# Mutating a minibinder against a tail completion protein

The target is a tail completion protein from unclassified Caudoviricetes, or possibly one domain of it.

Target sequence: MTEDQVHTALIDWLEPLLGITVIKADQSGTRPALPYGMTKLANSGPVYKNVDNIRYRDQGAAPLPMKAMPRVEYEYLYMFYIYGTAGVDLMKRLQMAKELPETQEPLYPDVTLVEMGRINDVPELIGQRWEPRVQTNLTVRTFTDEEFDAYVIKEQSVVYTPERV

Starting minibinder, 87 residues: SPSFSERLDQAIAEALRVLLRNAKKYPTVEEQRKYLDDNVDEKLDELEAFIRNNGKELSEKEFKKLVAEVKELVYGVIEGYLRMIAR

Structure prediction before any mutation:
Amino acid sequence: MTEDQVHTALIDWLEPLLGITVIKADQSGTRPALPYGMTKLANSGPVYKNVDNIRYRDQGAAPLPMKAMPRVEYEYLYMFYIYGTAGVDLMKRLQMAKELPETQEPLYPDVTLVEMGRINDVPELIGQRWEPRVQTNLTVRTFTDEEFDAYVIKEQSVVYTPERV
Amino acid sequence: SPSFSERLDQAIAEALRVLLRNAKKYPTVEEQRKYLDDNVDEKLDELEAFIRNNGKELSEKEFKKLVAEVKELVYGVIEGYLRMIAR
Repeated sequence: MTEDQVHTALIDWLEPLLGITVIKADQSGTRPALPYGMTKLANSGPVYKNVDNIRYRDQGAAPLPMKAMPRVEYEYLYMFYIYGTAGVDLMKRLQMAKELPETQEPLYPDVTLVEMGRINDVPELIGQRWEPRVQTNLTVRTFTDEEFDAYVIKEQSVVYTPERV
Repeated sequence: SPSFSERLDQAIAEALRVLLRNAKKYPTVEEQRKYLDDNVDEKLDELEAFIRNNGKELSEKEFKKLVAEVKELVYGVIEGYLRMIAR
């Protein structure tokens, strides 16, 4: 999955779970009605090299080239904000949902919510008024599969090694 | 024109982007942790100065509270990152 696909899958899971609209940071347009959520990617990269493997897909009888399919487990760290007075209770709902595998079923098998951070109180100053806003960090895990041509002969054997993004 | 809060959110994101990008230059979790431990306070001081200079309507109590919450947010992202790469 690409990062955009992972980000969209997370939002599509959060919206029905919390009963709110969730937007991406830097998305143009009018702010939704309160309460609403917002996600921003903070970081990504490979996490477990010991779970990485390389699968090979034969394209037919020899001497046809093989496809090398390295598998890399990636994690994404999202900052997640909820705007409005219900934000703390919605974050608690998310925290409890994370502990129940059944609630993550719409993300499976490709995406897993691995970790949720503390709930931070970071209200927004609009004019001269403080508007309620809370924040947490969400760590999401997925796989990235890529295909490369590989020759079984010594001359060229391309094995895609996992790298940081 | 972006509001104070929008500008603050952008400054926080930029500080984190720089910190994490530079930390990734080191090959081990221990070296990345050391880099972040050594360099986070400078970025937090910059964010505090931003809040002081651009949030003139804030009372001293509101200022101190906002600075504390921004620090907790930044520390939380850094700890989340370090836990992520330690796995």

The site consists mostly of β-strands. There the target exposes nonpolar side chains, including Met79, Leu125 and Trp130, among charged ones such as Glu75, Glu115, Glu124 and Arg133. A target loop adds Asn120, Asp121 and Val122. The binder meets this surface mainly with helices 1 and 3.

All structures and outcomes here come from prediction, and none has been measured at the bench. Each round mutates the incumbent, meaning the best design so far, and is judged against it. Residues belong to the binder unless assigned to the target.

## Round 1: p.Glu6Arg + p.Glu62Gln

Once these mutations are made, the predicted interaction with the target is undermined. Glu6, on helix 1, has no regular partner, whereas Arg6 brings a positive charge near target Arg31. On helix 3, Gln62 still rests against target Trp130 but lacks the hydrogen bond that glutamate makes to it. Repulsion and the lost bond may both contribute, and the starting design remains the incumbent.

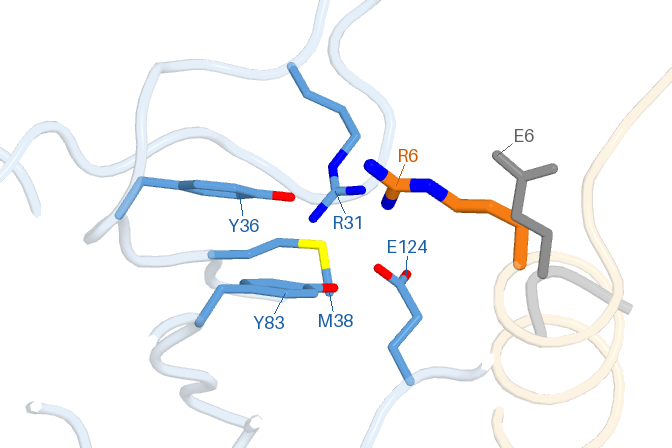
The p.Glu6Arg site, with the old side chain in gray, the new in orange, and target Arg31, Tyr36, Met38, Tyr83 and Glu124 in blue. Here and below, any dashes link polar atoms that lie close in one sampled model; the discussion ignores those that don't recur across predictions.

## Round 2: p.Tyr75Glu + p.Arg83Glu

If the binder undergoes these helix 3 mutations, its complex is expected to form less readily. Position 75 has no lasting contact in either form. Reversing the charge at 83 removes its packing and salt bridge with target Glu115, and Arg87 loses its own bridge to that residue. This acidic patch probably needs positive partners. The pair is discarded.

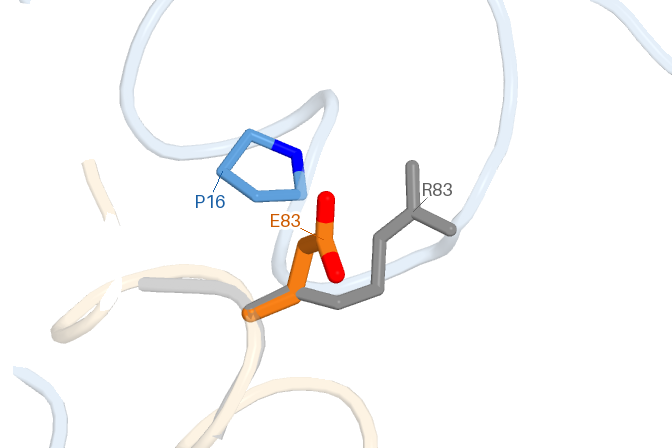
The p.Arg83Glu site with target Pro16, the old binder superimposed on the new pose.

## Round 3: p.Leu58Lys

By the model's reckoning, this variant is a far weaker binder than the incumbent, which stays. Leu58 lies in the loop before helix 3, against target Trp130. With lysine there, the binder cannot be placed reliably. A charged side chain plausibly makes a poor substitute for leucine in this nonpolar contact.

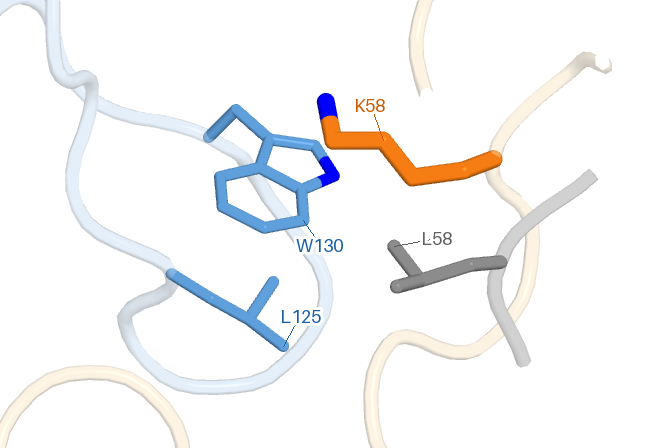
The p.Leu58Lys site with target Leu125 and Trp130.

## Round 4: p.Leu16Lys + p.Gly76Phe

With these mutations, the modelled interaction is severely undermined, and neither is kept. In the incumbent, Leu16 of helix 1 touches target Met79, while the backbone of Gly76 in helix 3 hydrogen-bonds to target Asn137. The variant has no dependable docking geometry. Lysine could bury a charge, and phenylalanine could obstruct the close approach that glycine allows; either might be responsible.

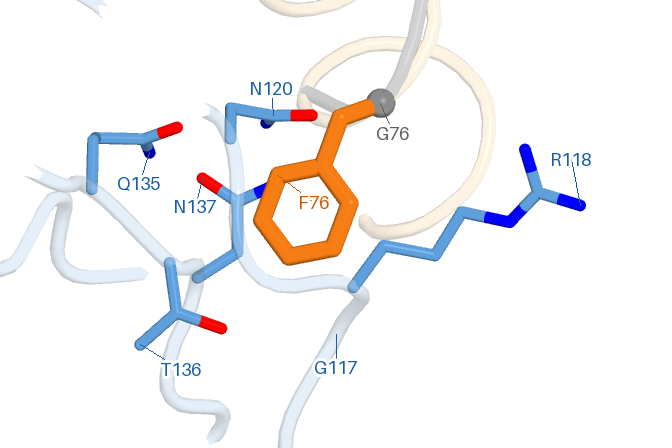
The p.Gly76Phe site, overlaid on the earlier design's pose, with target Arg118, Asn120, Gln135 and Asn137.

## Round 5: p.Glu69Ser + p.Glu72Ala

If the binder takes both mutations, its complex is predicted to form far more readily. These helix 3 positions face the target loop. Glu69 presses against target Asp121 and hydrogen-bonds to its backbone; Ser69 keeps the bond without setting one acid beside another. Glu72 only grazes target Arg118 and Asn120, and Ala72 grazes the latter. Relief of repulsion or crowding is a reasonable explanation, though the two effects are not separated here. The variant becomes the incumbent.

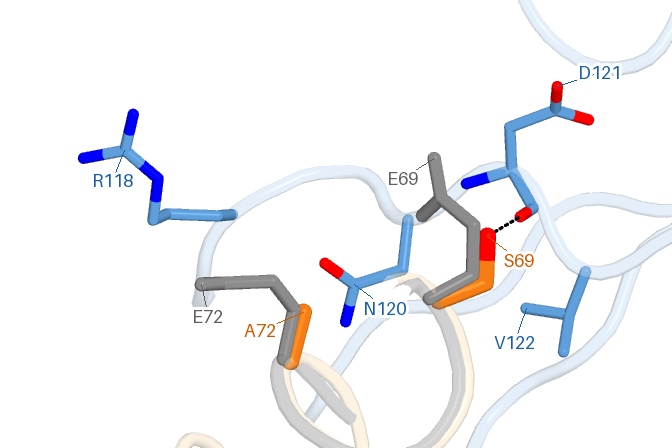
The p.Glu69Ser + p.Glu72Ala sites with target Arg118, Asn120, Asp121 and Val122.

## Round 6: p.Glu62Lys + p.Lys65Gly

The model rates this variant a much weaker binder, so it is set aside. Lys62 still touches target Trp130 but cannot accept the hydrogen bond that glutamate does. Gly65 gives up a salt bridge to target Asp121, and glycine's flexibility may also destabilize helix 3.

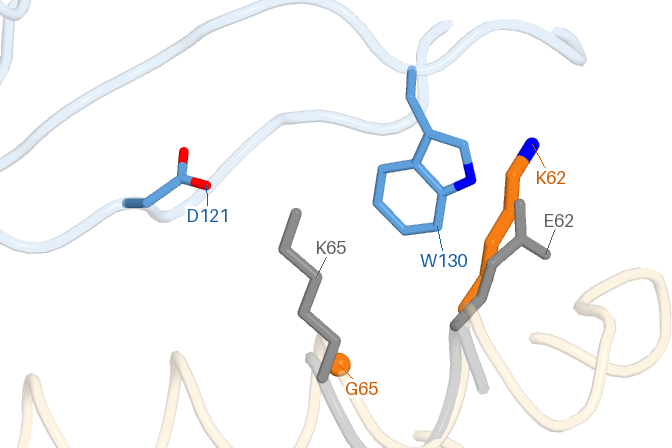
The p.Glu62Lys + p.Lys65Gly sites with target Asp121 and Trp130.

## Round 7: p.Phe4Gln + p.Ser69Asp

Once this pair is introduced, the computed interaction is greatly weakened, and the incumbent stands. Beforehand, Phe4 of helix 1 lies against target Leu125, and Ser69 bonds to the backbone of target Asp121. Afterward, the binder's position is uncertain. Glutamine may forfeit a hydrophobic contact, while aspartate would return negative charge to an acidic neighborhood.

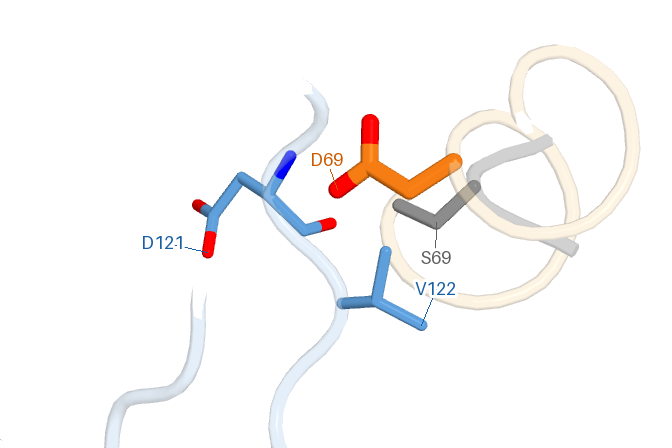
The p.Ser69Asp site with target Asp121 and Val122.

## Round 8: p.Leu73Ile

With this mutation, the complex is expected to form more readily. Leu73, on helix 3, reaches target Met79, Val122 and Gln135, whereas Ile73 retains only Val122. The surrounding interface adjusts: Ala72 settles against target Asn120, and Ser5 switches its hydrogen bond from the backbone of target Leu125 to target Glu124. Leu58 leaves target Trp130, and Ser69 loses its bond to target Asp121.

Isoleucine branches nearer the backbone and may seat the helix differently, but the contacts alone do not explain the gain. Ile73 is carried forward.

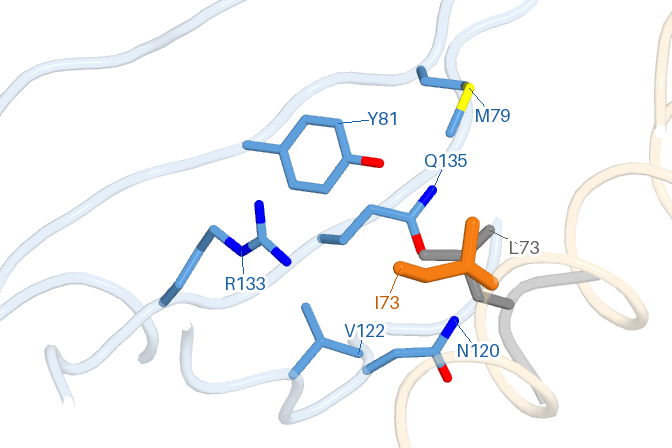
The p.Leu73Ile site with target Met79, Asn120, Val122 and Gln135.

## Round 9: p.Val77Asp + p.Glu79Gln

By the model's estimate, this variant binds far more weakly, and it is dropped. On the incumbent's helix 3, Val77 meets target Met79, while Glu79 merely brushes target Arg118. No trustworthy arrangement emerges for the variant. Burying aspartate against methionine seems the likelier cause, although a contribution from Gln79 cannot be excluded.

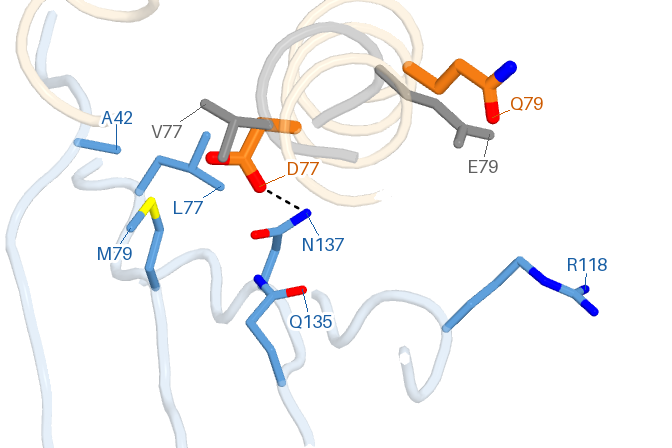
The p.Val77Asp + p.Glu79Gln sites with target Ala42, Leu77, Met79 and Arg118.

## Round 10: p.Asp38Glu

Once this mutation is made, the predicted interaction is essentially preserved. Position 38 is on helix 2, and neither residue makes a persistent contact with the target. Lengthening an acid away from the interface would be expected to matter little. The incumbent keeps Asp38.

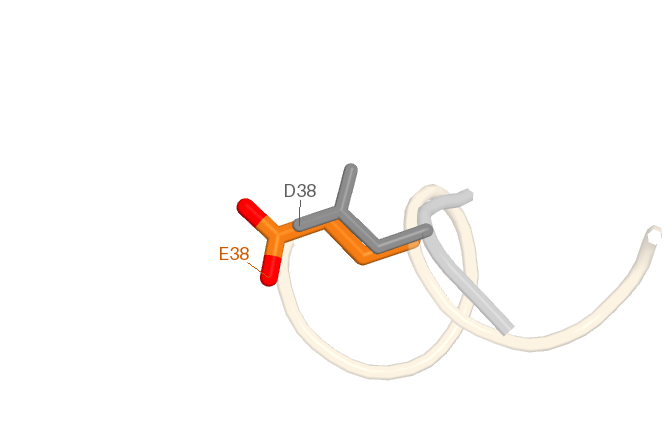
The p.Asp38Glu site, with no target residue near enough to draw.

## Round 11: p.Ser69Glu + p.Ile73Leu

If the binder undergoes these reversions, its complex is predicted to form far less readily. Glu69 exchanges serine's packing against target Val122 for the earlier contacts with target Asp121, and Leu73 shifts from target Val122 to target Met79 and Gln135. Ser5, Leu58 and Lys65 recover their starting contacts, but Ala72 parts from target Asn120 and Lys24 loses a bond to the backbone of target Ser44.

Recovering contacts thus need not improve a design. Since this variant differs from the start only by Ala72, alanine alone appears insufficient to explain the gains so far. Ser69 and Ile73 stay.

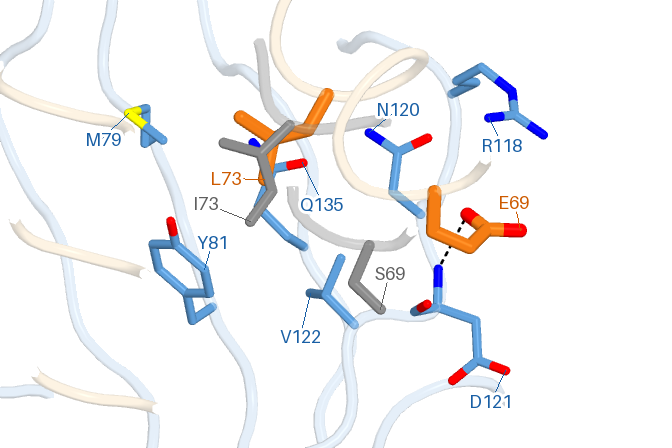
The p.Ser69Glu + p.Ile73Leu sites with target Met79, Asp121, Val122 and Gln135.

## Round 12: p.Leu58Ala + p.Leu66Ile

The model reckons this variant a weaker binder, and it is not adopted. Position 58 only skims target Leu125 in either form, and position 66 of helix 3 stays against target Trp130. Met84 gains contact with target Ser44, while Ala72 loses target Asn120. These modest shifts offer no clear explanation for the decline.

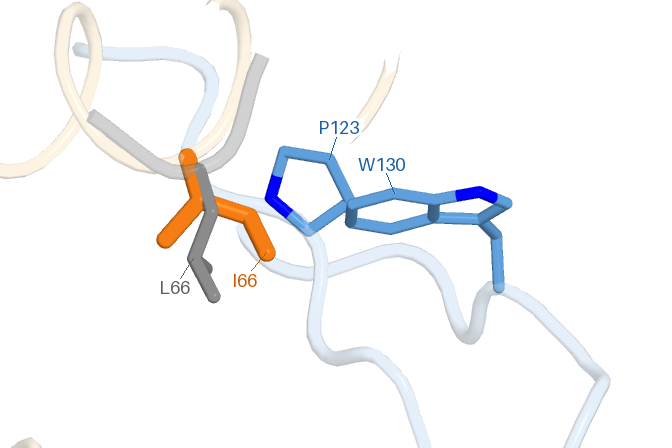
The p.Leu66Ile site with target Pro123 and Trp130.

## Round 13: p.Asp9Ser + p.Glu62Arg

With both mutations in place, the modelled interaction is badly undermined, so the incumbent holds. Asp9 of helix 1 forms a salt bridge with target Arg133, despite lying near target Glu124. Glu62 touches and hydrogen-bonds to target Trp130. The variant cannot be docked with confidence, perhaps because serine cannot supply the salt bridge and arginine cannot accept the hydrogen bond.

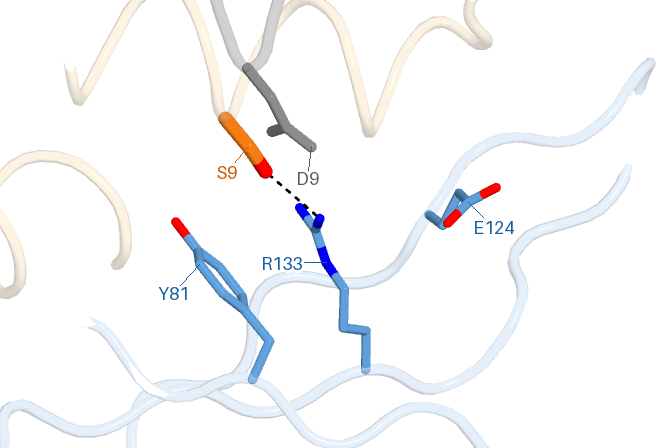
The p.Asp9Ser site with target Tyr81, Glu124 and Arg133.

## Round 14: p.Ser5Asn + p.Ala13Phe

If helix 1 receives these mutations, the complex is expected to form more readily. Ala13 reaches only target Lys40, whereas Phe13 also spreads across target Ala25, Met79 and Tyr81. Asn5 stays against target Glu124 but moves its hydrogen bond to the backbone of target Leu125. Elsewhere, Leu16 gains packing with target Met79, Glu62 with target Leu125, and Ile73 with target Gln135.

The ring plausibly covers nonpolar surface that alanine leaves open, though Asn5 may share the credit. Both mutations enter the incumbent.

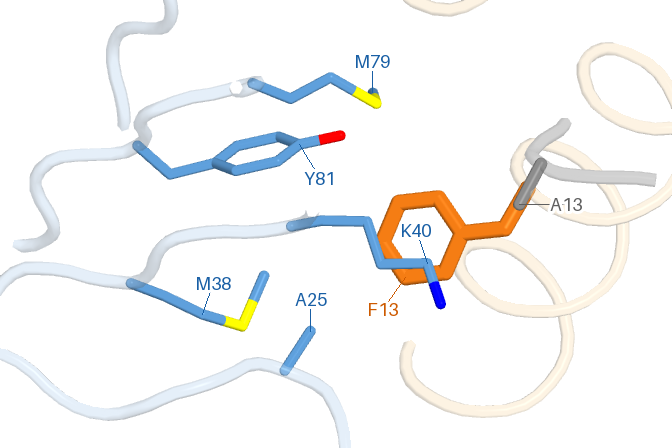
The p.Ala13Phe site with target Ala25, Met38, Lys40, Met79 and Tyr81.

## Round 15: p.Asn5His

By the model's reckoning, this variant is about as good a binder as the incumbent. His5 preserves the contacts with target Glu124 and Leu125 and adds a hydrogen bond to target Arg133. That bond may do little more than repay the cost of displacing water from the polar groups. Asn5 is retained.

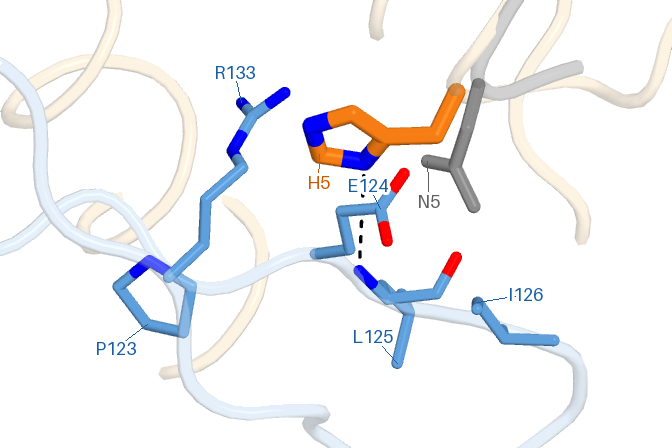
The p.Asn5His site with target Glu124, Leu125 and Arg133.

## Round 16: p.Leu66Met + p.Ala72Pro

Once these mutations are made, the computed interaction remains much as it was. Met66 takes over leucine's contact with target Trp130, Pro72 takes over alanine's with target Asn120, and Met84 gains target Leu77. Proline usually strains a helix, so its apparent tolerance deserves caution. The incumbent is unchanged.

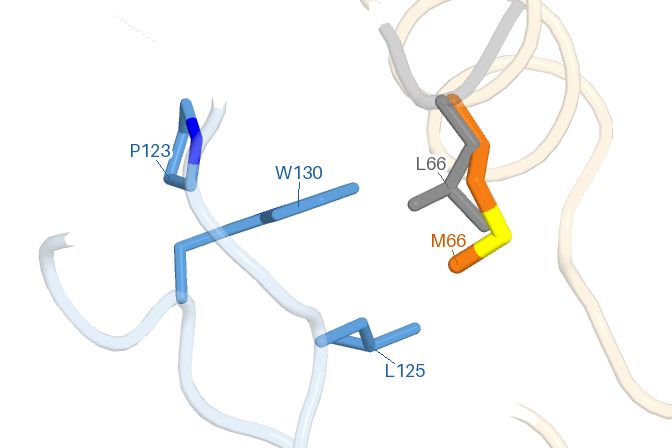
The p.Leu66Met site with target Pro123, Leu125 and Trp130.

## Round 17: p.Lys65Ile

If the binder undergoes this mutation, its complex is predicted to form about as readily. In this incumbent, Lys65 leans on target Trp130 and no longer bridges to target Asp121. Isoleucine makes the same contact, suggesting that the hydrocarbon part of lysine is what serves here. Lys65 stays.

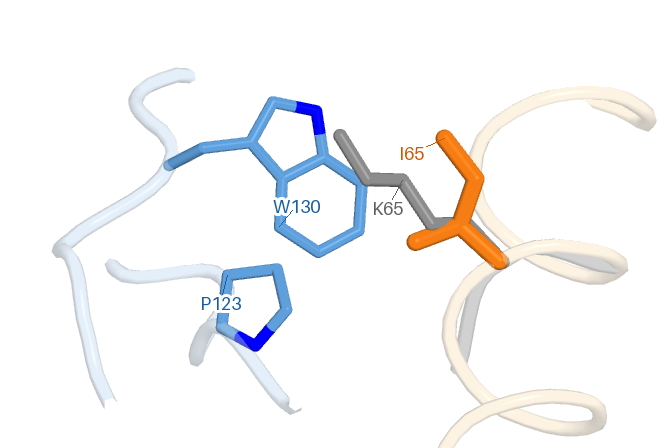
The p.Lys65Ile site with target Pro123 and Trp130.

## The resulting design

The best design is the round 14 variant, carrying p.Ser5Asn + p.Ala13Phe + p.Glu69Ser + p.Glu72Ala + p.Leu73Ile. Its interface is modelled with confidence, and it is predicted to bind far better than the starting design.

Final sequence: SPSFNERLDQAIFEALRVLLRNAKKYPTVEEQRKYLDDNVDEKLDELEAFIRNNGKELSEKEFKKLVASVKAIVYGVIEGYLRMIAR

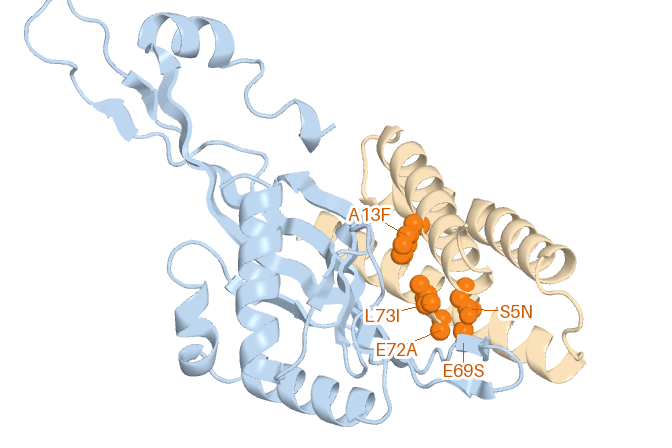
The whole final complex, with the target in pale blue, the binder in pale orange, and side chains that differ from the start as orange spheres.

## What this target wants from a binder

The predictions favor a nonpolar center, with Phe13, Leu16 and Val77 gathered around target Met79, and isoleucine rather than leucine at 73 against target Val122. Where helix 3 passes the target loop and neighboring strand, they favor compact, uncharged residues: Ser69, Ala72 and Gly76. Around target Trp130, they support keeping Glu62 and presenting hydrocarbon surface, from lysine or isoleucine at 65 and leucine or methionine at 66.

At the margins, the favored designs match charges, pairing Asp9 with target Arg133, Arg83 with target Glu115, and Arg87 with target Glu75 and Glu115. Asparagine or histidine at 5 supplies a hydrogen bond to the backbone of target Leu125.

The predictions disfavor lysine at 58 where leucine meets target Trp130. They also disfavor variants with charge at 16 or 77, an acid at 69 or 83, a positive residue at 6 or 62, glutamine at 4, serine at 9, glycine at 65, or bulk at 76. These latter changes are all tested in pairs, so the blame assigned to any one position remains an inference.